Fitting a nanobody to a beta-hydroxyacyl-ACP dehydratase

A surface of aromatic rings, prolines and glycines, mixed with polar and charged groups, poses a problem of fit: a binder has to displace water without leaving cavities or stranding groups that need hydrogen bonds. The site considered here is such a surface, on the beta-hydroxyacyl-ACP dehydratase of Companilactobacillus, an enzyme of fatty acid synthesis.

The target sequence is: MTTKPENLIPQRYPFEFIDKFVRVEAGVEASAIKLISINEWFFSQDNPNNLIVPRPFVIEMMAQTGVGAILSLHEGENLNVFFGGIRNAMFFKDIVPGDVLNITVKMKKIKGKVGLGSGIVLRNEVVICKADLIFIIEG

The starting nanobody is: QVQLVETGGGLVQPGGSLRLSCTASGFGDGMMGRTWYRQAPGKQRELVAVIFKIFGYTNYTDSVRGRFTISRDNTKNMVYLQMNSLKPEDTAVYYCNVGGNRSWGQGTQVTVSS

Structure prediction before any mutation:
């Protein structure tokens, strides 16, 4: 299903880092799009020559996508899903203004209060980031 | 449930300093993003500073860059905001949060006036 992030995840302005959910399969997988604008919060006017998306924000984009996959299992419930950590993060290419990112998080395991996911970020079908993601589910 | 307690606010003269503290409980130690926000009267809540556990990365909104410093003490699960060279426009209720949390603490009032 295609949906606005506000319909599925709790993050709101100014910490909302994905533009659209393209596909959500409850508890299994979510895919999202992020368009990188020159006006993004994480670009500083004090460093105008360094317009590269900082790596932690790329991880946050994957994290918010994965939260969507988990929360879609629990529609109508008042649950919090937190991003608990990463493992095996690999960053292959810099991300710059004008890029369109396709973000996919596949859930490997959801056991009790812990979710384990695998995240991948693509630009033009080229892998630019991968990470294993840990989610904490609190009721 | 996640519980957030902000402390350290107060009344200070322009040019003064304050150090805010954030205690967060009810979640594991693996939280990636810890944040400070502020909300001035009649305005939307804005992001002020972020600290990520990975790489020790920090970032700030432009209006506070060079004046504010976010830091964390992982042994006490504390996050701090050192605010130097305070200006009247920094007057706001300051909130901390963690990624994915839907609720907010009470915040701590910072008032900068002569």
């Amino acid at each position: 299903m295609t949906t606005k992030p506000e319909n599925l995840i709790p993050q709101r302005y100014p910490f909302e880092f994905i533009d659209k959910f393209v596909r959500v399969e409850a508890g299994v997988e979510a895919s999202a799009i992020k368009l990188i604008s020159i006006n993004e919060w994480f670009f500083s006017q004090d460093n105008p020559n360094n317009l590269i998306v900082p790596r932690p924000f790329v991880i946050e984009m994957m994290a918010q996508t994965g939260v969507g996959a988990i929360l879609s299992l629990h529609e109508g419930e008042n649950l919090n899903v937190f991003f608990g950590g990463i493992r095996n993060a690999m960053f292959f290419k810099d991300i710059v203004p004008g890029d369109v990112l396709n973000i996919t998080v596949k859930m490997k395991k959801i056991k009790g209060k812990v979710g384990l996911g695998s995240g991948i970020v693509l630009r033009n079908e080229v892998v630019i980031c991968k990470a294993d993601l840990i989610f904490i589910i609190e009721g | 449930q996640v519980q957030l307690v902000e402390t350290g606010g107060g009344l200070v003269q322009p040019g003064g300093s304050l150090r805010l503290s954030c205690t967060a409980s009810g979640f594991g130690d693996g939280m990636m993003g810890r944040t400070w926000y502020r909300q001035a009267p009649g305005k939307q809540r804005e992001l002020v500073a972020v600290i990520f556990k990975i790489f020790g990365y920090t970032n700030y909104t432009d209006s506070v860059r060079g004046r504010f410093t976010i830091s964390r003490d992982n042994t006490k699960n504390m996050v701090y905001l050192q605010m130097n060279s305070l200006k009247p426009e920094d007057t706001a209720v300051y909130y901390c949060n963690v990624g994915g949390n839907r609720s907010w603490g009470q915040g701590t009032q910072v008032t900068v006036s002569s």

All structures and binding effects here are computed, and none is measured. Residues are numbered sequentially along each chain, without an antibody numbering scheme. Every change is in the binder, and each mutant is built from and compared with the incumbent, the best design so far.

The first mutant is G30N, in CDR1, where the glycine only grazes target F83, G84 and G85. Predicted affinity is essentially unchanged, and the starting design remains the incumbent. The nanobody adopts a different pose, with N30 against target F82, so it may simply exchange one arrangement for a comparable one.

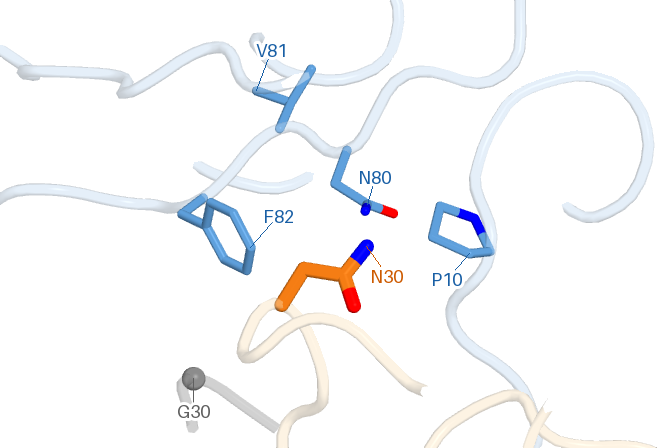
G30N near target P10, N80, V81 and F82, with the old side chain in gray, the new one in orange and target residues in blue. Dashes in these pictures mark polar contacts in a single prediction; the description keeps to bonds found in a majority of the models.

In F27W+F52L, one phenylalanine grows and another shrinks. F27 in CDR1 brushes target E138, while F52 in CDR2 rests on target P56 and F57. Predicted affinity decreases, and the pair is dropped. The mutant has no reliable pose. Leucine may cover the two target rings less well, but the added bulk at 27 could also be responsible.

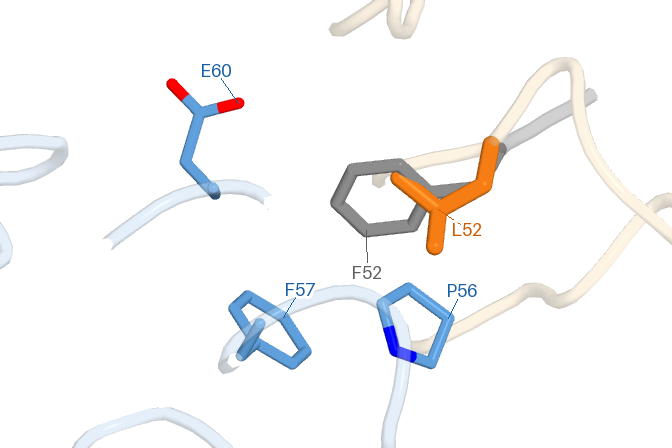
F52L beside target P56, F57 and E60.

N59V replaces a CDR2 asparagine that lies against target W41. Predicted affinity stays about level, so the asparagine is retained. Valine touches target W41 and F57, while binder F27 gains contact with target I136 and binder R102 hydrogen-bonds to target N78. Added contacts evidently need not bring a net benefit.

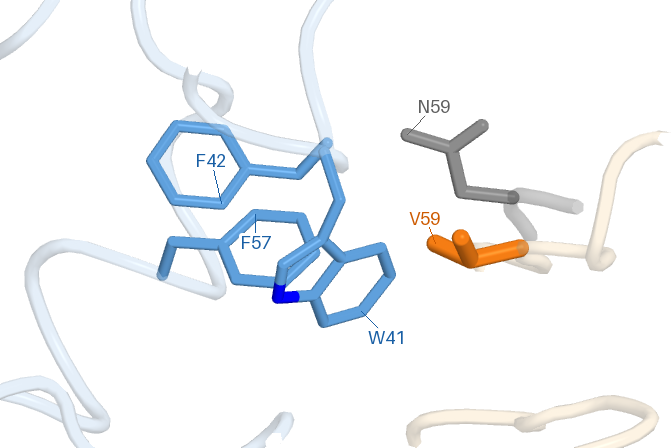
N59V with target W41, F42 and F57.

F27Y+G99K adds a hydroxyl to the ring near target E138 and replaces a CDR3 glycine that skims target Q11, V81 and F82. Predicted affinity is much lower, and neither change is kept. No dependable pose emerges. A long, charged lysine may be hard to accommodate where glycine sat, although its effect cannot be separated from the tyrosine's.

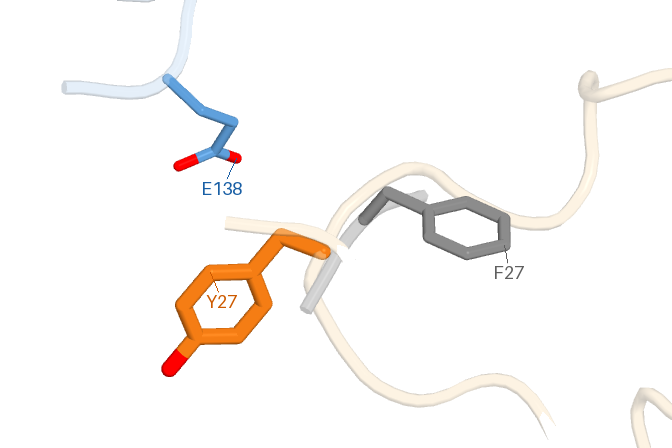
F27Y next to target E138.

Y57E alters a CDR2 tyrosine that lies across target P54, P56 and F57. This mutant has lower predicted affinity and is set aside. It cannot be placed with confidence, but the chemistry suggests a cause: an aromatic face suits proline and phenylalanine rings, whereas glutamate offers less nonpolar surface and a charge that is costly to bury.

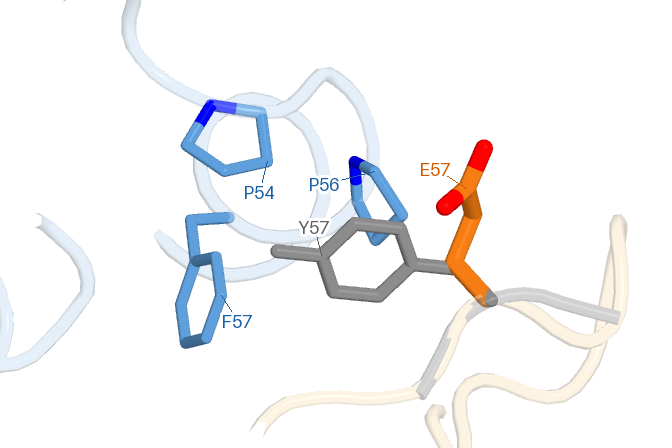
Y57E with target P54, P56 and F57.

F55W+G100L involves two loops. F55 in CDR2 contacts target R55 and F91, and G100 in CDR3 only lightly meets target P10, Q11, N80, V81 and F82. Predicted affinity increases greatly, and this mutant becomes the incumbent. W55 keeps the old partners and adds target P56, I59 and I86. L100 settles against target Q11, V67, V81, F82 and F83, and framework L47 gains a backbone hydrogen bond to target W41. Both larger side chains plausibly fill underused, mostly nonpolar space, though their shares of the gain are unknown.

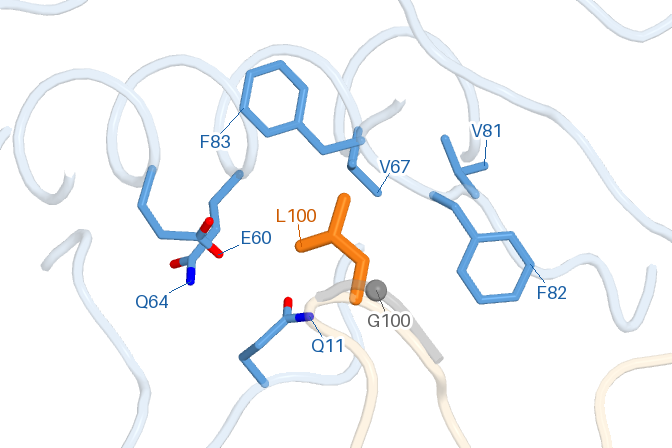
G100L among target Q11, V67, V81, F82 and F83.

G26M+F52W changes a CDR1 glycine with no consistent target contact and enlarges the ring lying on target P56 and F57. The result is a large decrease in predicted affinity, so the incumbent stands. M26 still finds no steady partner. The pose shifts, with W52 against target F15, F17, W41, F42 and F57, while binder V2 and F27 lose target F82 and binder M32 loses target F83. Accommodating the indole may pull the nanobody away from that strand.

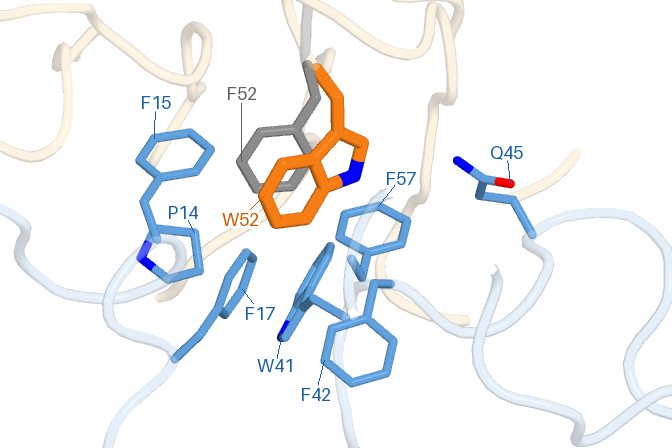
F52W with target F15, F17, W41, F42 and F57.

G30A+F52L+L100V alters the glycine near target F83 to G85, the ring on target P56 and F57, and the leucine against target Q11, V67 and V81 to F83. Predicted affinity is lower, and none of these is carried forward. In a shifted pose, A30 grazes target V81 and F82, L52 meets target F15 and F57, and V100 rests only on target P10. Valine may be too short to take leucine's place, though the other changes could also drive the shift.

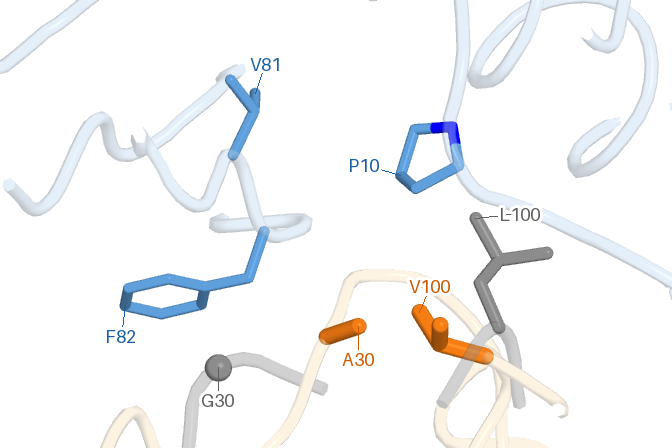
L100V and G30A near target P10, V81 and F82.

M31A+I54L trims a CDR1 methionine that touches target F82 and moves the branch point of a CDR2 isoleucine that touches target P56 and I86. Predicted affinity decreases sharply, leaving the incumbent in place. With no trustworthy pose, the cause stays open: lost methionine packing, a poorer fit for leucine, or both.

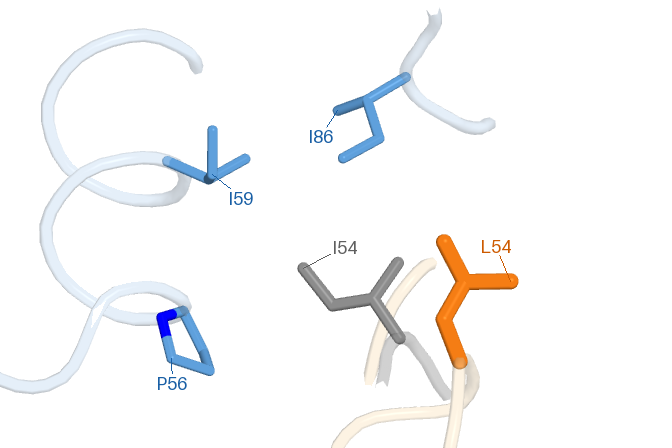
I54L beside target P56, I59 and I86.

F52I+R102F replaces the ring on target P56 and F57 along with a CDR3 arginine that leans on target P10. Predicted affinity is far lower, and the mutant is discarded. Its placement is uncertain. Branched isoleucine may be a poor substitute for a flat ring, and rigid phenylalanine may not suit a spot held by a flexible, polar side chain.

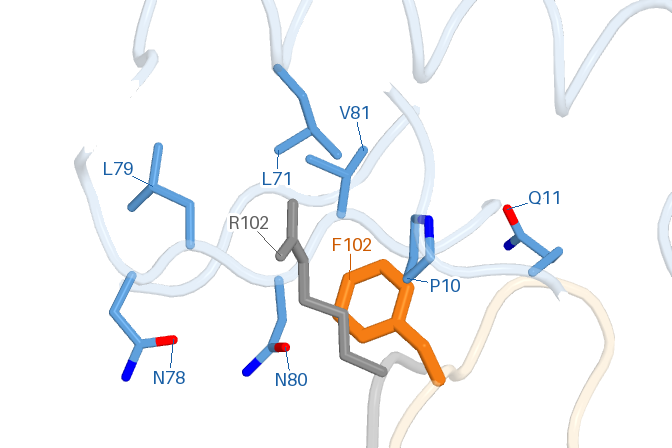
R102F near target P10, Q11, L71, N78 and L79.

R102N changes that same arginine, the one on target P10, by itself. Predicted affinity is higher, making this the new incumbent. N102 hardly reaches P10. Binder D62 gains a hydrogen bond to target S44 and binder N101 meets target R12, but the losses include a salt bridge from binder R65 to target D46. These scattered exchanges do not clearly explain the gain.

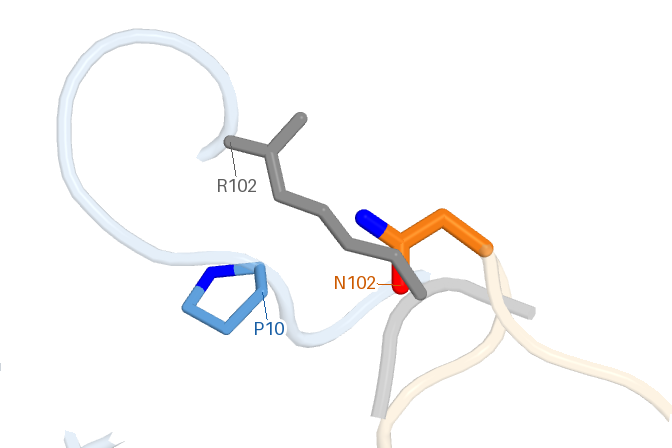
R102N beside target P10.

M31A+G33M+N102R shortens the methionine on target F82, replaces a CDR1 glycine that has no stable contact, and restores arginine where asparagine grazes target P10. Predicted affinity increases, and all three changes pass into the incumbent. A31 only brushes target F83, M33 lies against target F15, P56 and F57, and R102 returns to P10. Binder M32 gains target G84 and G85, while binder F52 gives up target F15 and F57. Methionine at 33 may fill a nonpolar gap, though no mutant tests it alone. Alanine at 31 is tolerated, at least in this company.

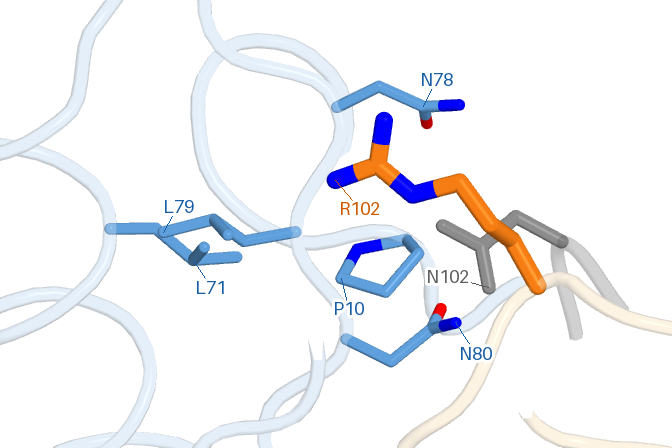
N102R with target P10, L71, N78, L79 and N80.

In F52L+L100S+R102K, the outgoing phenylalanine touches target P56, the leucine target Q11, V67, F82 and F83, and the arginine target P10. A steep decrease in predicted affinity follows, and the incumbent holds. There is no reliable pose to inspect. Small, polar serine would probably forfeit leucine's nonpolar packing, but the other changes may contribute.

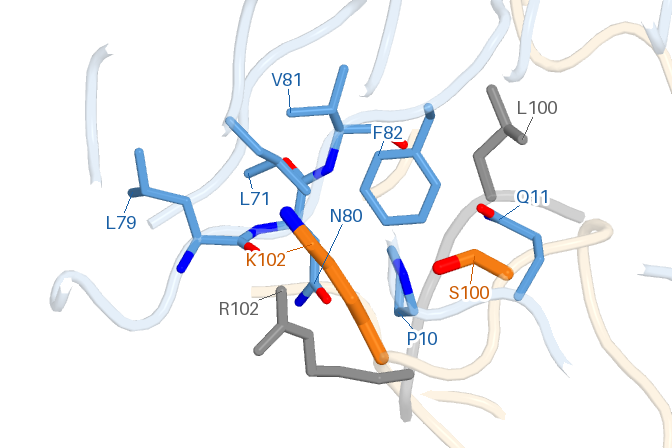
L100S and R102K near target P10, Q11, V81 and F82.

F52W+I54V+N59L lies entirely in CDR2. F52 touches target P56, I54 touches target I86, and N59 now both rests on target W41 and hydrogen-bonds to the backbone of target F42. Predicted affinity is much lower, so the changes are dropped. W52 meets target P56, E60 and F83, V54 has no steady partner, and L59 contacts target W41, F42 and F57 without the hydrogen bond. Binder M33 loses target P56 and F57, and binder L47 loses its backbone hydrogen bond to W41. The new packing seems not to repay these losses.

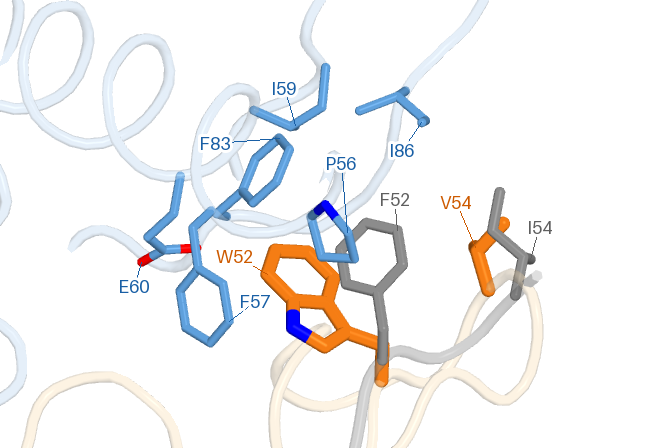
F52W and I54V with target P56, E60, F83 and I86.

N59Y puts a ring in place of the asparagine that engages target W41 and the F42 backbone. Predicted affinity decreases, and asparagine stays. Tyrosine contacts target W41, F42 and Q45 and hydrogen-bonds to target S44, yet binder M33 again loses P56 and F57, and binder L47 its bond to W41. Since compact valine was neutral in the starting design, and the leucine-bearing mutant shows these same losses, excess bulk at 59 may disturb the neighboring contacts.

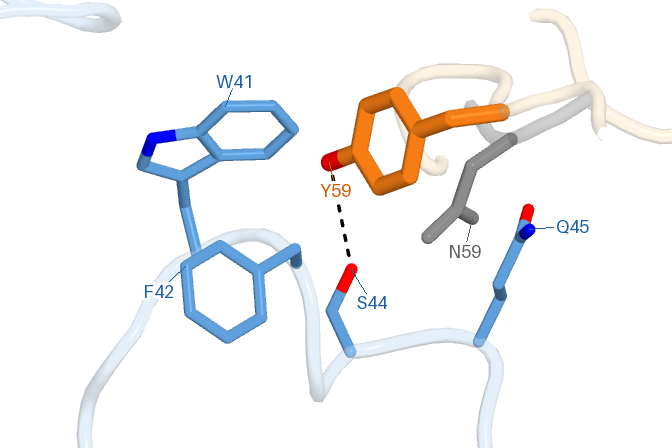
N59Y among target W41, F42, S44 and Q45.

The best design overall is M31A+G33M+F55W+G100L, with position 102 back at its original arginine. Its predicted affinity is much higher than that of the start, and its interface is confidently modelled.

Its sequence is: QVQLVETGGGLVQPGGSLRLSCTASGFGDGAMMRTWYRQAPGKQRELVAVIFKIWGYTNYTDSVRGRFTISRDNTKNMVYLQMNSLKPEDTAVYYCNVGLNRSWGQGTQVTVSS

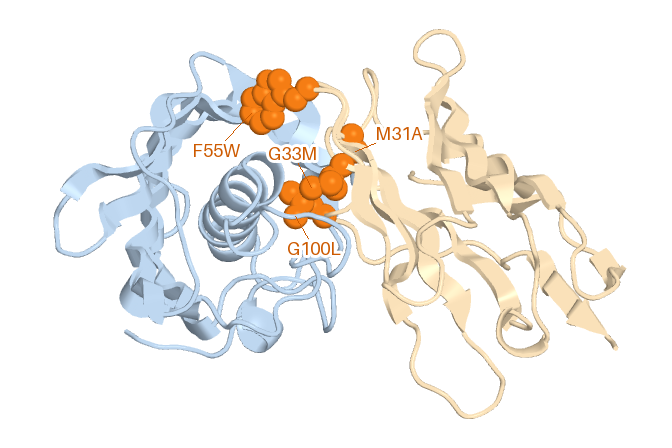
The whole final complex, with the target pale blue, the binder pale orange and side chains that differ from the start as orange spheres.

Against this target, the predictions favor well-fitted nonpolar side chains in all three loops. Binder W55 spans target R55, P56, I59, I86, A89 and F91, binder L100 sits against target Q11, V67, F82 and F83, and binder M33 covers target F15, P56 and F57, though each arrived alongside other changes. Around them, binder Y57 presents an aromatic face to target P54, P56 and F57, binder I54 meets target I86, and binder M32 pairs backbone to backbone with target F83. A compact residue suits position 59 beside target W41, and position 102 accepts polar asparagine or arginine.

The predictions disfavor glutamate at 57 and tyrosine at 59. Less directly, they argue for keeping F52 and I54, since every mutant replacing either has lower predicted affinity, and against lysine at 99 or a smaller residue at 100. Added bulk appears to help where it fills nonpolar space while preserving the hold on target W41 and the F82 to G85 strand.